A histidine on a strand sits amid the loops and short helix that form this site on the target, a FAS1 domain-containing protein from Betaproteobacteria.

Target: MNTPDNDIVVNAANSPHFTTYSNALRAAGLESAYKGTGPFTVFAPTNDAFEKLPDGALNALLKDKAKLASVLNFHATRGAIYASEMRSHELPSLQGEALAITRSGTDLDTGFSVNGANGSKKEIEASNGIIHGIDTVMMPKG

Starting 69-residue minibinder: MSLSDRILRAFRRYQRREIRRAMRLYDRLIAAGLPELAQALYQRAQTDLWREMQALRRRLRRAERRAAQ

Modelled complex:
Amino acid sequence: MNTPDNDIVVNAANSPHFTTYSNALRAAGLESAYKGTGPFTVFAPTNDAFEKLPDGALNALLKDKAKLASVLNFHATRGAIYASEMRSHELPSLQGEALAITRSGTDLDTGFSVNGANGSKKEIEASNGIIHGIDTVMMPKG
Amino acid sequence: MSLSDRILRAFRRYQRREIRRAMRLYDRLIAAGLPELAQALYQRAQTDLWREMQALRRRLRRAERRAAQ
């Protein structure tokens, strides 16, 4: 298995499923952080996941750089976790609040959930980590 | 499949075994009431194994380039 030459930021920008996530990283000023050495595991909401937000909510986030950064950092943790290796456990996000990973008990293609957001099997291995698509935007409490 | 591909596949199997061991330690540390240590050691194991894989990939790429000269 070959690791791609592209980091998380480039892979997200080149994916048709993560264009909103990629734009959010840029708007929050987080691109340089996610080009770092890593490894990072990011649970990136798909474009469909962002569309589930209430009308105006995404635009409000894009205009509030600090809150957007907090939300995006809530979608990431340190380490390189492949979907095949996900089991029920809890890890801190880069934002600080916990990510509760749950292994799916069904034969469905999702395989896992994080804080109730379902994995969408859009796994992308990057030079500095792994991107997993999720079907819902996760919001930190603080 | 190339020799390099066979080596990387073998290392991936090793990596998977070590991650399973790290998760069992994680579970025991949770049961002992040490969740911060459980998280820290699991993330360290993930990071260390990832870096070993990347180092192996770099060494194999260098060896392939030398063989092609």

All structures and verdicts here come from computation, not measurement. Each candidate is compared with the parent sequence, the best design so far. Mutated residues are always the binder's.

## Candidate 1

Q: Is Arg16→His with Tyr26→His and Trp50→Leu deleterious to binding?

A: Yes, severely, by prediction. No reliable pose emerges. In the parent, Arg16 grazes target Glu85, Tyr26 rests on target His89, and Trp50 covers a patch around target Pro39 and Ala80. No single mutation can be blamed.

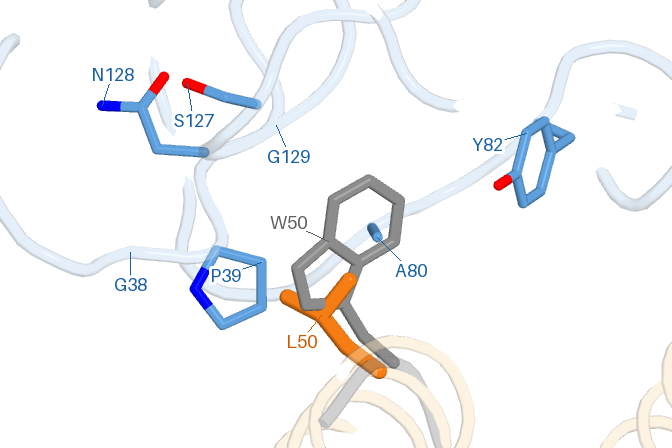
Trp50→Leu overlaid on the parent pose near target Pro39 and Ala80, with the old side chain gray, the new orange and target residues blue. In every panel, a dashed line is a polar contact in that particular model; the discussion ignores those that don't recur across predictions.

## Candidate 2

Q: Is binding lost with Arg12→Met?

A: Yes, predicted binding declines sharply. Arg12, on the first helix, lies against target Met1 and Tyr82. Methionine keeps only Met1, and binder Ile19 leaves target Glu85. Arginine's reach and charge may suit this acidic neighborhood.

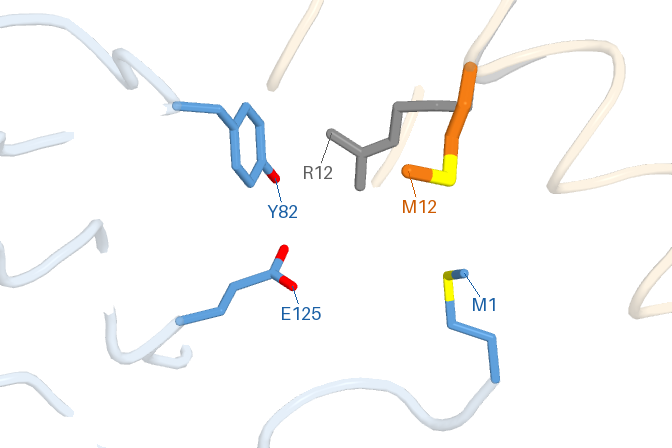
Arg12→Met with target Met1, Tyr82 and Glu125.

## Candidate 3

Q: Tyr26→Leu: keep or toss, binding-wise?

A: Toss; modelled binding worsens greatly. This first-helix tyrosine leans on target His89 and hydrogen-bonds to the backbone of target Glu90. Leucine, shorter and lacking a hydroxyl, makes no lasting contact.

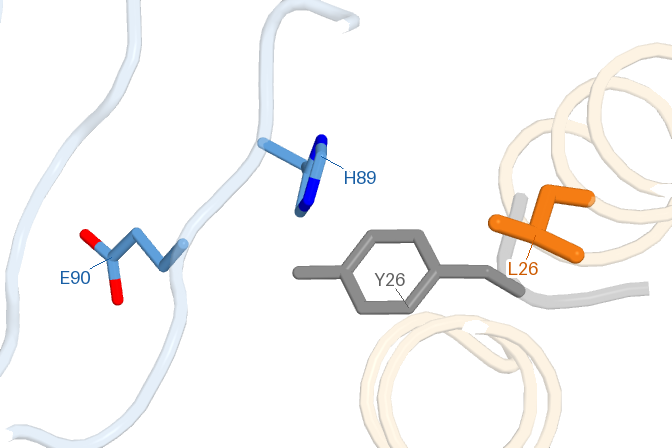
Tyr26→Leu with target His89 and Glu90.

## Candidate 4

Q: Can you tell me, please, whether binding gets worse or better with Tyr26→Glu?

A: Much worse, the prediction says. Glutamate forms a salt bridge with target Arg87 but gives up His89 and Glu90. An exposed charge pair apparently cannot replace the ring.

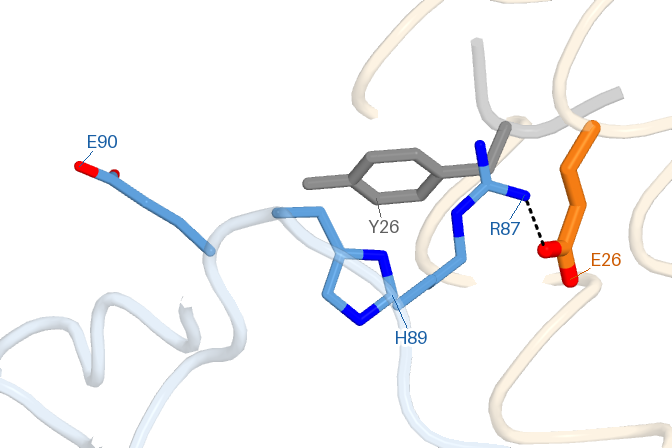
Tyr26→Glu with target Arg87, His89 and Glu90.

## Candidate 5

Q: Is Tyr26→His with Gln46→Ile and Arg57→Gln deleterious?

A: Yes, it is predicted to be highly so, and the binder finds no dependable placement. Besides Tyr26, this replaces the second-helix residues that touch target Ile81 (Gln46) and salt-bridge to target Glu125 (Arg57). Their effects cannot be separated.

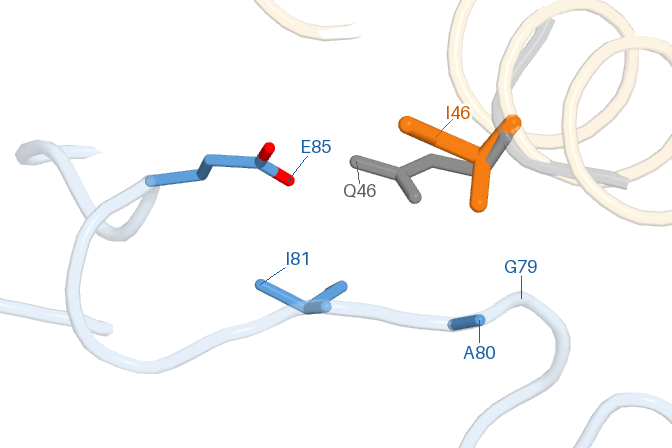
Gln46→Ile overlaid on the parent pose near target Ala80 and Ile81.

## Candidate 6

Q: Is binding lost with Arg16→Tyr?

A: Yes, computed binding falls steeply, leaving the pose uncertain. Arg16, on the first helix, only brushes target Glu85, so its contacts do not explain the drop.

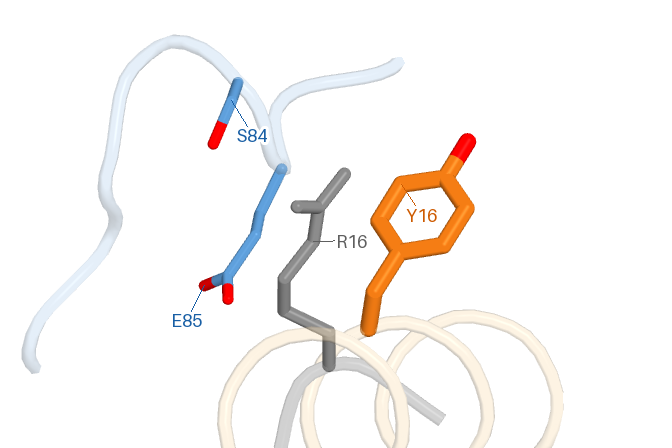
Arg16→Tyr with target Ser84 and Glu85.

## Candidate 7

Q: Gln15→Glu: keep or toss?

A: Toss; expected binding is far weaker. Both residues merely skim target Tyr82 from the first helix, but binder Gln39 and Tyr42 lose target Leu91. A negative charge may sit poorly near the target's glutamates.

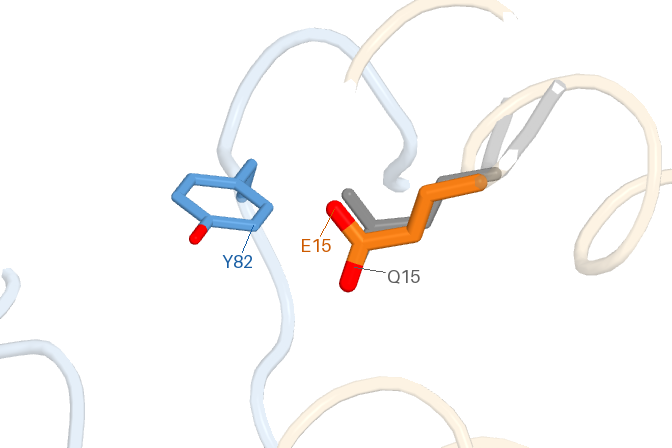
Gln15→Glu with target Tyr82.

## Candidate 8

Q: Does binding get worse or better with Met23→Ser?

A: Far worse in the model. Met23, on the first helix, lies along target Arg87 and His89. Serine hydrogen-bonds to Arg87 but leaves His89, while binder Tyr26 and Gln39 lose some contact with target Glu90. It may be too short to fill the space.

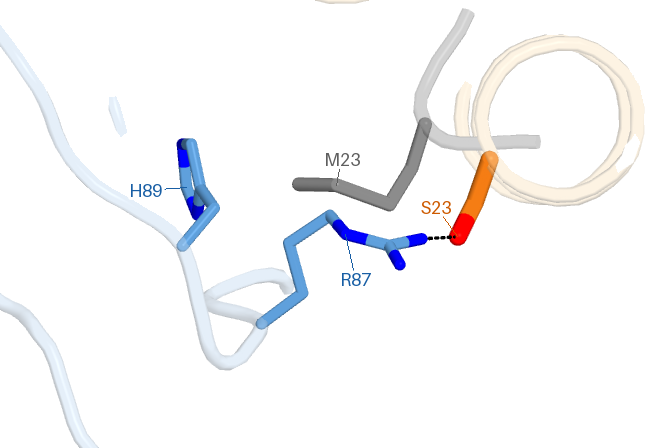
Met23→Ser with target Arg87 and His89.

## Candidate 9

Q: Is Arg12→His with Arg57→Gln and Arg61→Tyr deleterious?

A: No, it is predicted to be about neutral, and the parent stays. His12 meets target Ala80 and Tyr82, Gln57 hydrogen-bonds to target Arg78 instead of pairing with Glu125, and Tyr61 loses a faint touch on target Thr3. The pose differs, so this says little about the original arrangement.

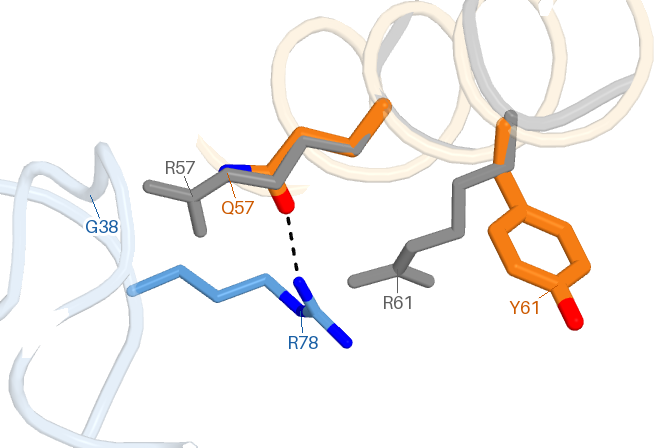
Arg57→Gln and Arg61→Tyr near target Gly38 and Arg78, with the parent overlaid on the new pose.

## Candidate 10

Q: Is binding lost with Arg16→Lys?

A: Yes, predicted binding drops heavily, with no trustworthy pose. Lysine keeps the positive charge near target Glu85, so charge alone seems insufficient. The contacts offer no explanation.

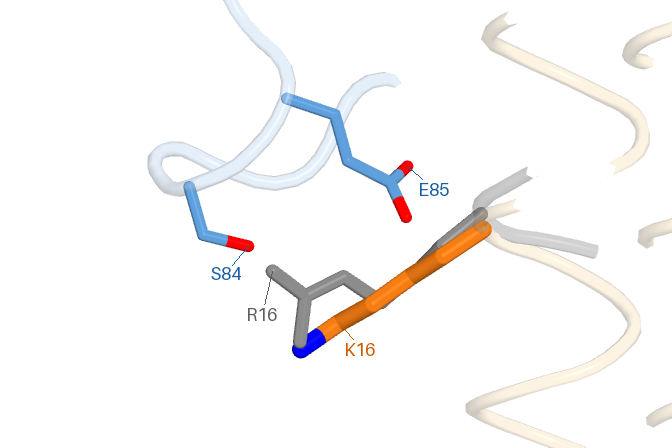
Arg16→Lys with target Ser84 and Glu85.

## Candidate 11

Q: Arg12→Ser: keep or toss?

A: Toss; computed binding is much poorer. Serine holds neither target Met1 nor Tyr82, probably for lack of reach. Binder Arg16 settles against target Glu85 without making up the loss.

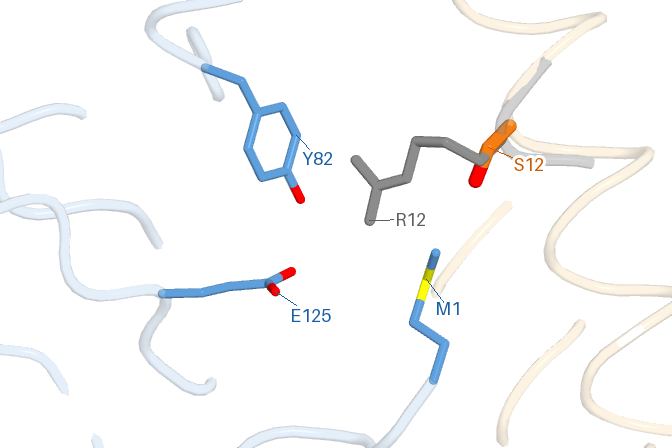
Arg12→Ser with target Met1, Tyr82 and Glu125.

## Candidate 12

Q: Does binding get worse or better with Arg16→Ala, Thr47→Ile and Trp50→Phe?

A: Better, by prediction, and this becomes the parent sequence. On the second helix, Ile47 offers target Pro39 a greasier partner than threonine did. Phe50 keeps most of tryptophan's patch, trading target Glu125 for Ser127. Ala16 still only grazes target Glu85, showing that arginine is dispensable here. A snugger nonpolar fit may outweigh Tyr26's lost hydrogen bond, but no mutation is isolated.

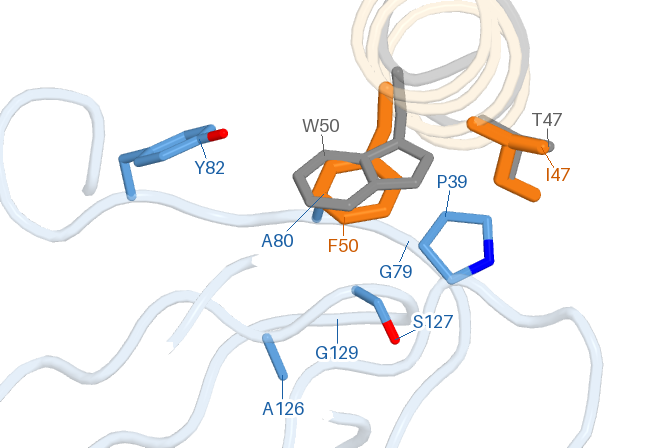
Trp50→Phe and Thr47→Ile near target Pro39, Ala80 and Ser127.

## Candidate 13

Q: Is Arg12→Tyr with Met23→Gly and Tyr42→Phe deleterious?

A: Yes, modelled binding suffers badly. Tyr12 keeps target Tyr82 and hydrogen-bonds to target Glu125, but forfeits the salt bridge Arg12 now makes with target Glu85. Gly23 also leaves Glu85, retains only a backbone hydrogen bond to target Arg87, and may loosen its helix. Phe42 keeps target His89 and adds Arg87. Losing hold of Glu85 is one possible cause.

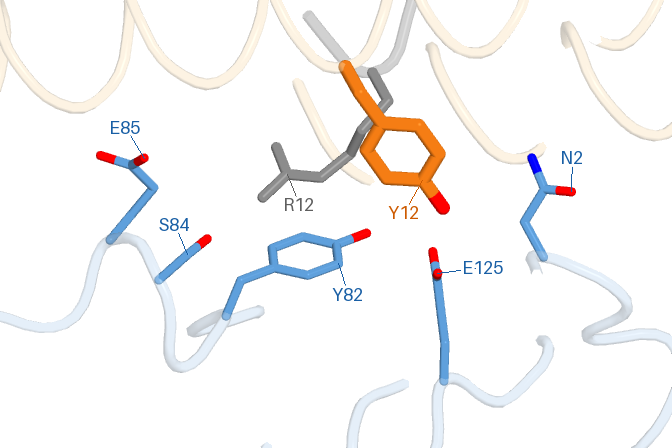
Arg12→Tyr near target Tyr82, Glu85 and Glu125.

## Candidate 14

Q: Is binding lost with Met23→Gln?

A: No, predicted binding improves, and the mutation joins the parent sequence. Methionine simply rests against target Glu85 and Arg87. Glutamine stays against Arg87 and hydrogen-bonds to Glu85's backbone. Unlike serine or glycine, it has methionine's reach, and its polar tip seems to suit this spot.

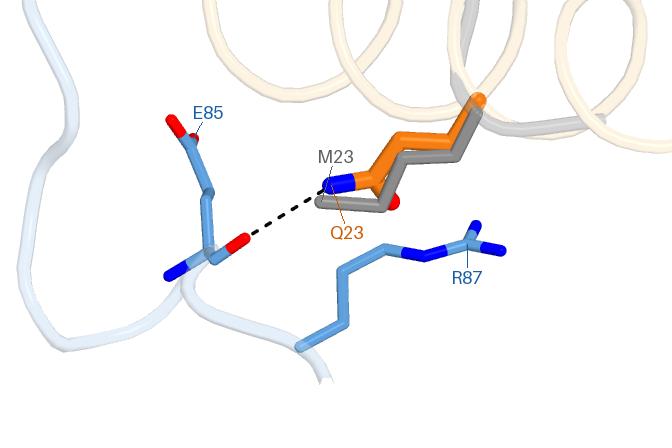
Met23→Gln with target Glu85 and Arg87.

## Candidate 15

Q: Gln39→Tyr: keep or toss?

A: Keep; computed binding improves, giving a new parent sequence. Gln39, on the second helix, hydrogen-bonds to target His89. Tyrosine instead bonds to target Glu90 and spreads across Glu90, Leu91 and Pro92. Binder Tyr26 regains its hydrogen bond and Tyr42 returns to Leu91, suggesting that the broad ring seats the binder along this strand.

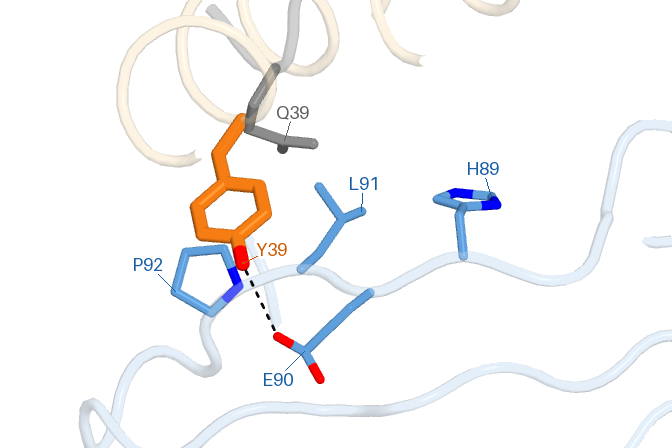
Gln39→Tyr with target His89, Glu90, Leu91 and Pro92.

## Candidate 16

Q: Does binding get worse or better with Asp27→Asn, Ile47→Val and Arg57→Gln?

A: Much worse, the model indicates. Position 27 has no stable contact either way, and Val47 still meets target Pro39. Gln57 loses target Thr3, Pro4 and the Glu125 salt bridge. That makes it a suspect, though it is never tested alone and is tolerated in candidate 9's different pose.

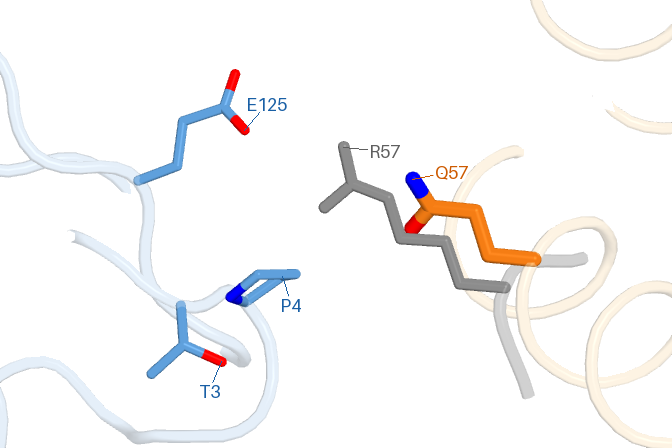
Arg57→Gln with target Thr3, Pro4 and Glu125.

## What the target wants

The best design is candidate 15, predicted to bind far better than the start, with a confidently modelled interface. It carries Arg16→Ala, Met23→Gln, Gln39→Tyr, Thr47→Ile and Trp50→Phe.

Final sequence: MSLSDRILRAFRRYQAREIRRAQRLYDRLIAAGLPELAYALYQRAQIDLFREMQALRRRLRRAERRAAQ

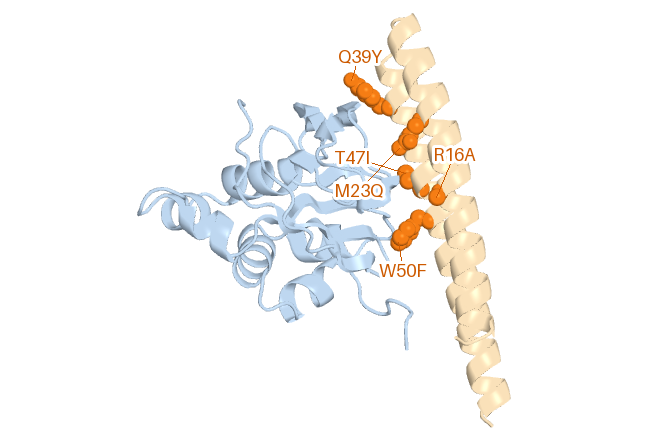
The final complex, target pale blue and binder pale orange, with side chains that differ from the start as orange spheres.

The predictions favor tyrosines at binder positions 26, 39 and 42 along the target's His89 to Pro92 strand, with Gln43 hydrogen-bonding beside them. They favor a long polar residue at 23 and, as a group, alanine at 16 with nonpolar Ile47 and Phe50 over target Pro39. Arg12 and Arg57 supply positive partners for target Glu85 and Glu125.

They disfavor leucine or glutamate at 26, very small residues at 23, methionine or serine at 12, glutamate at 15, and tyrosine or lysine at 16. A new hydrogen bond or salt bridge seems a poor trade when it costs close packing.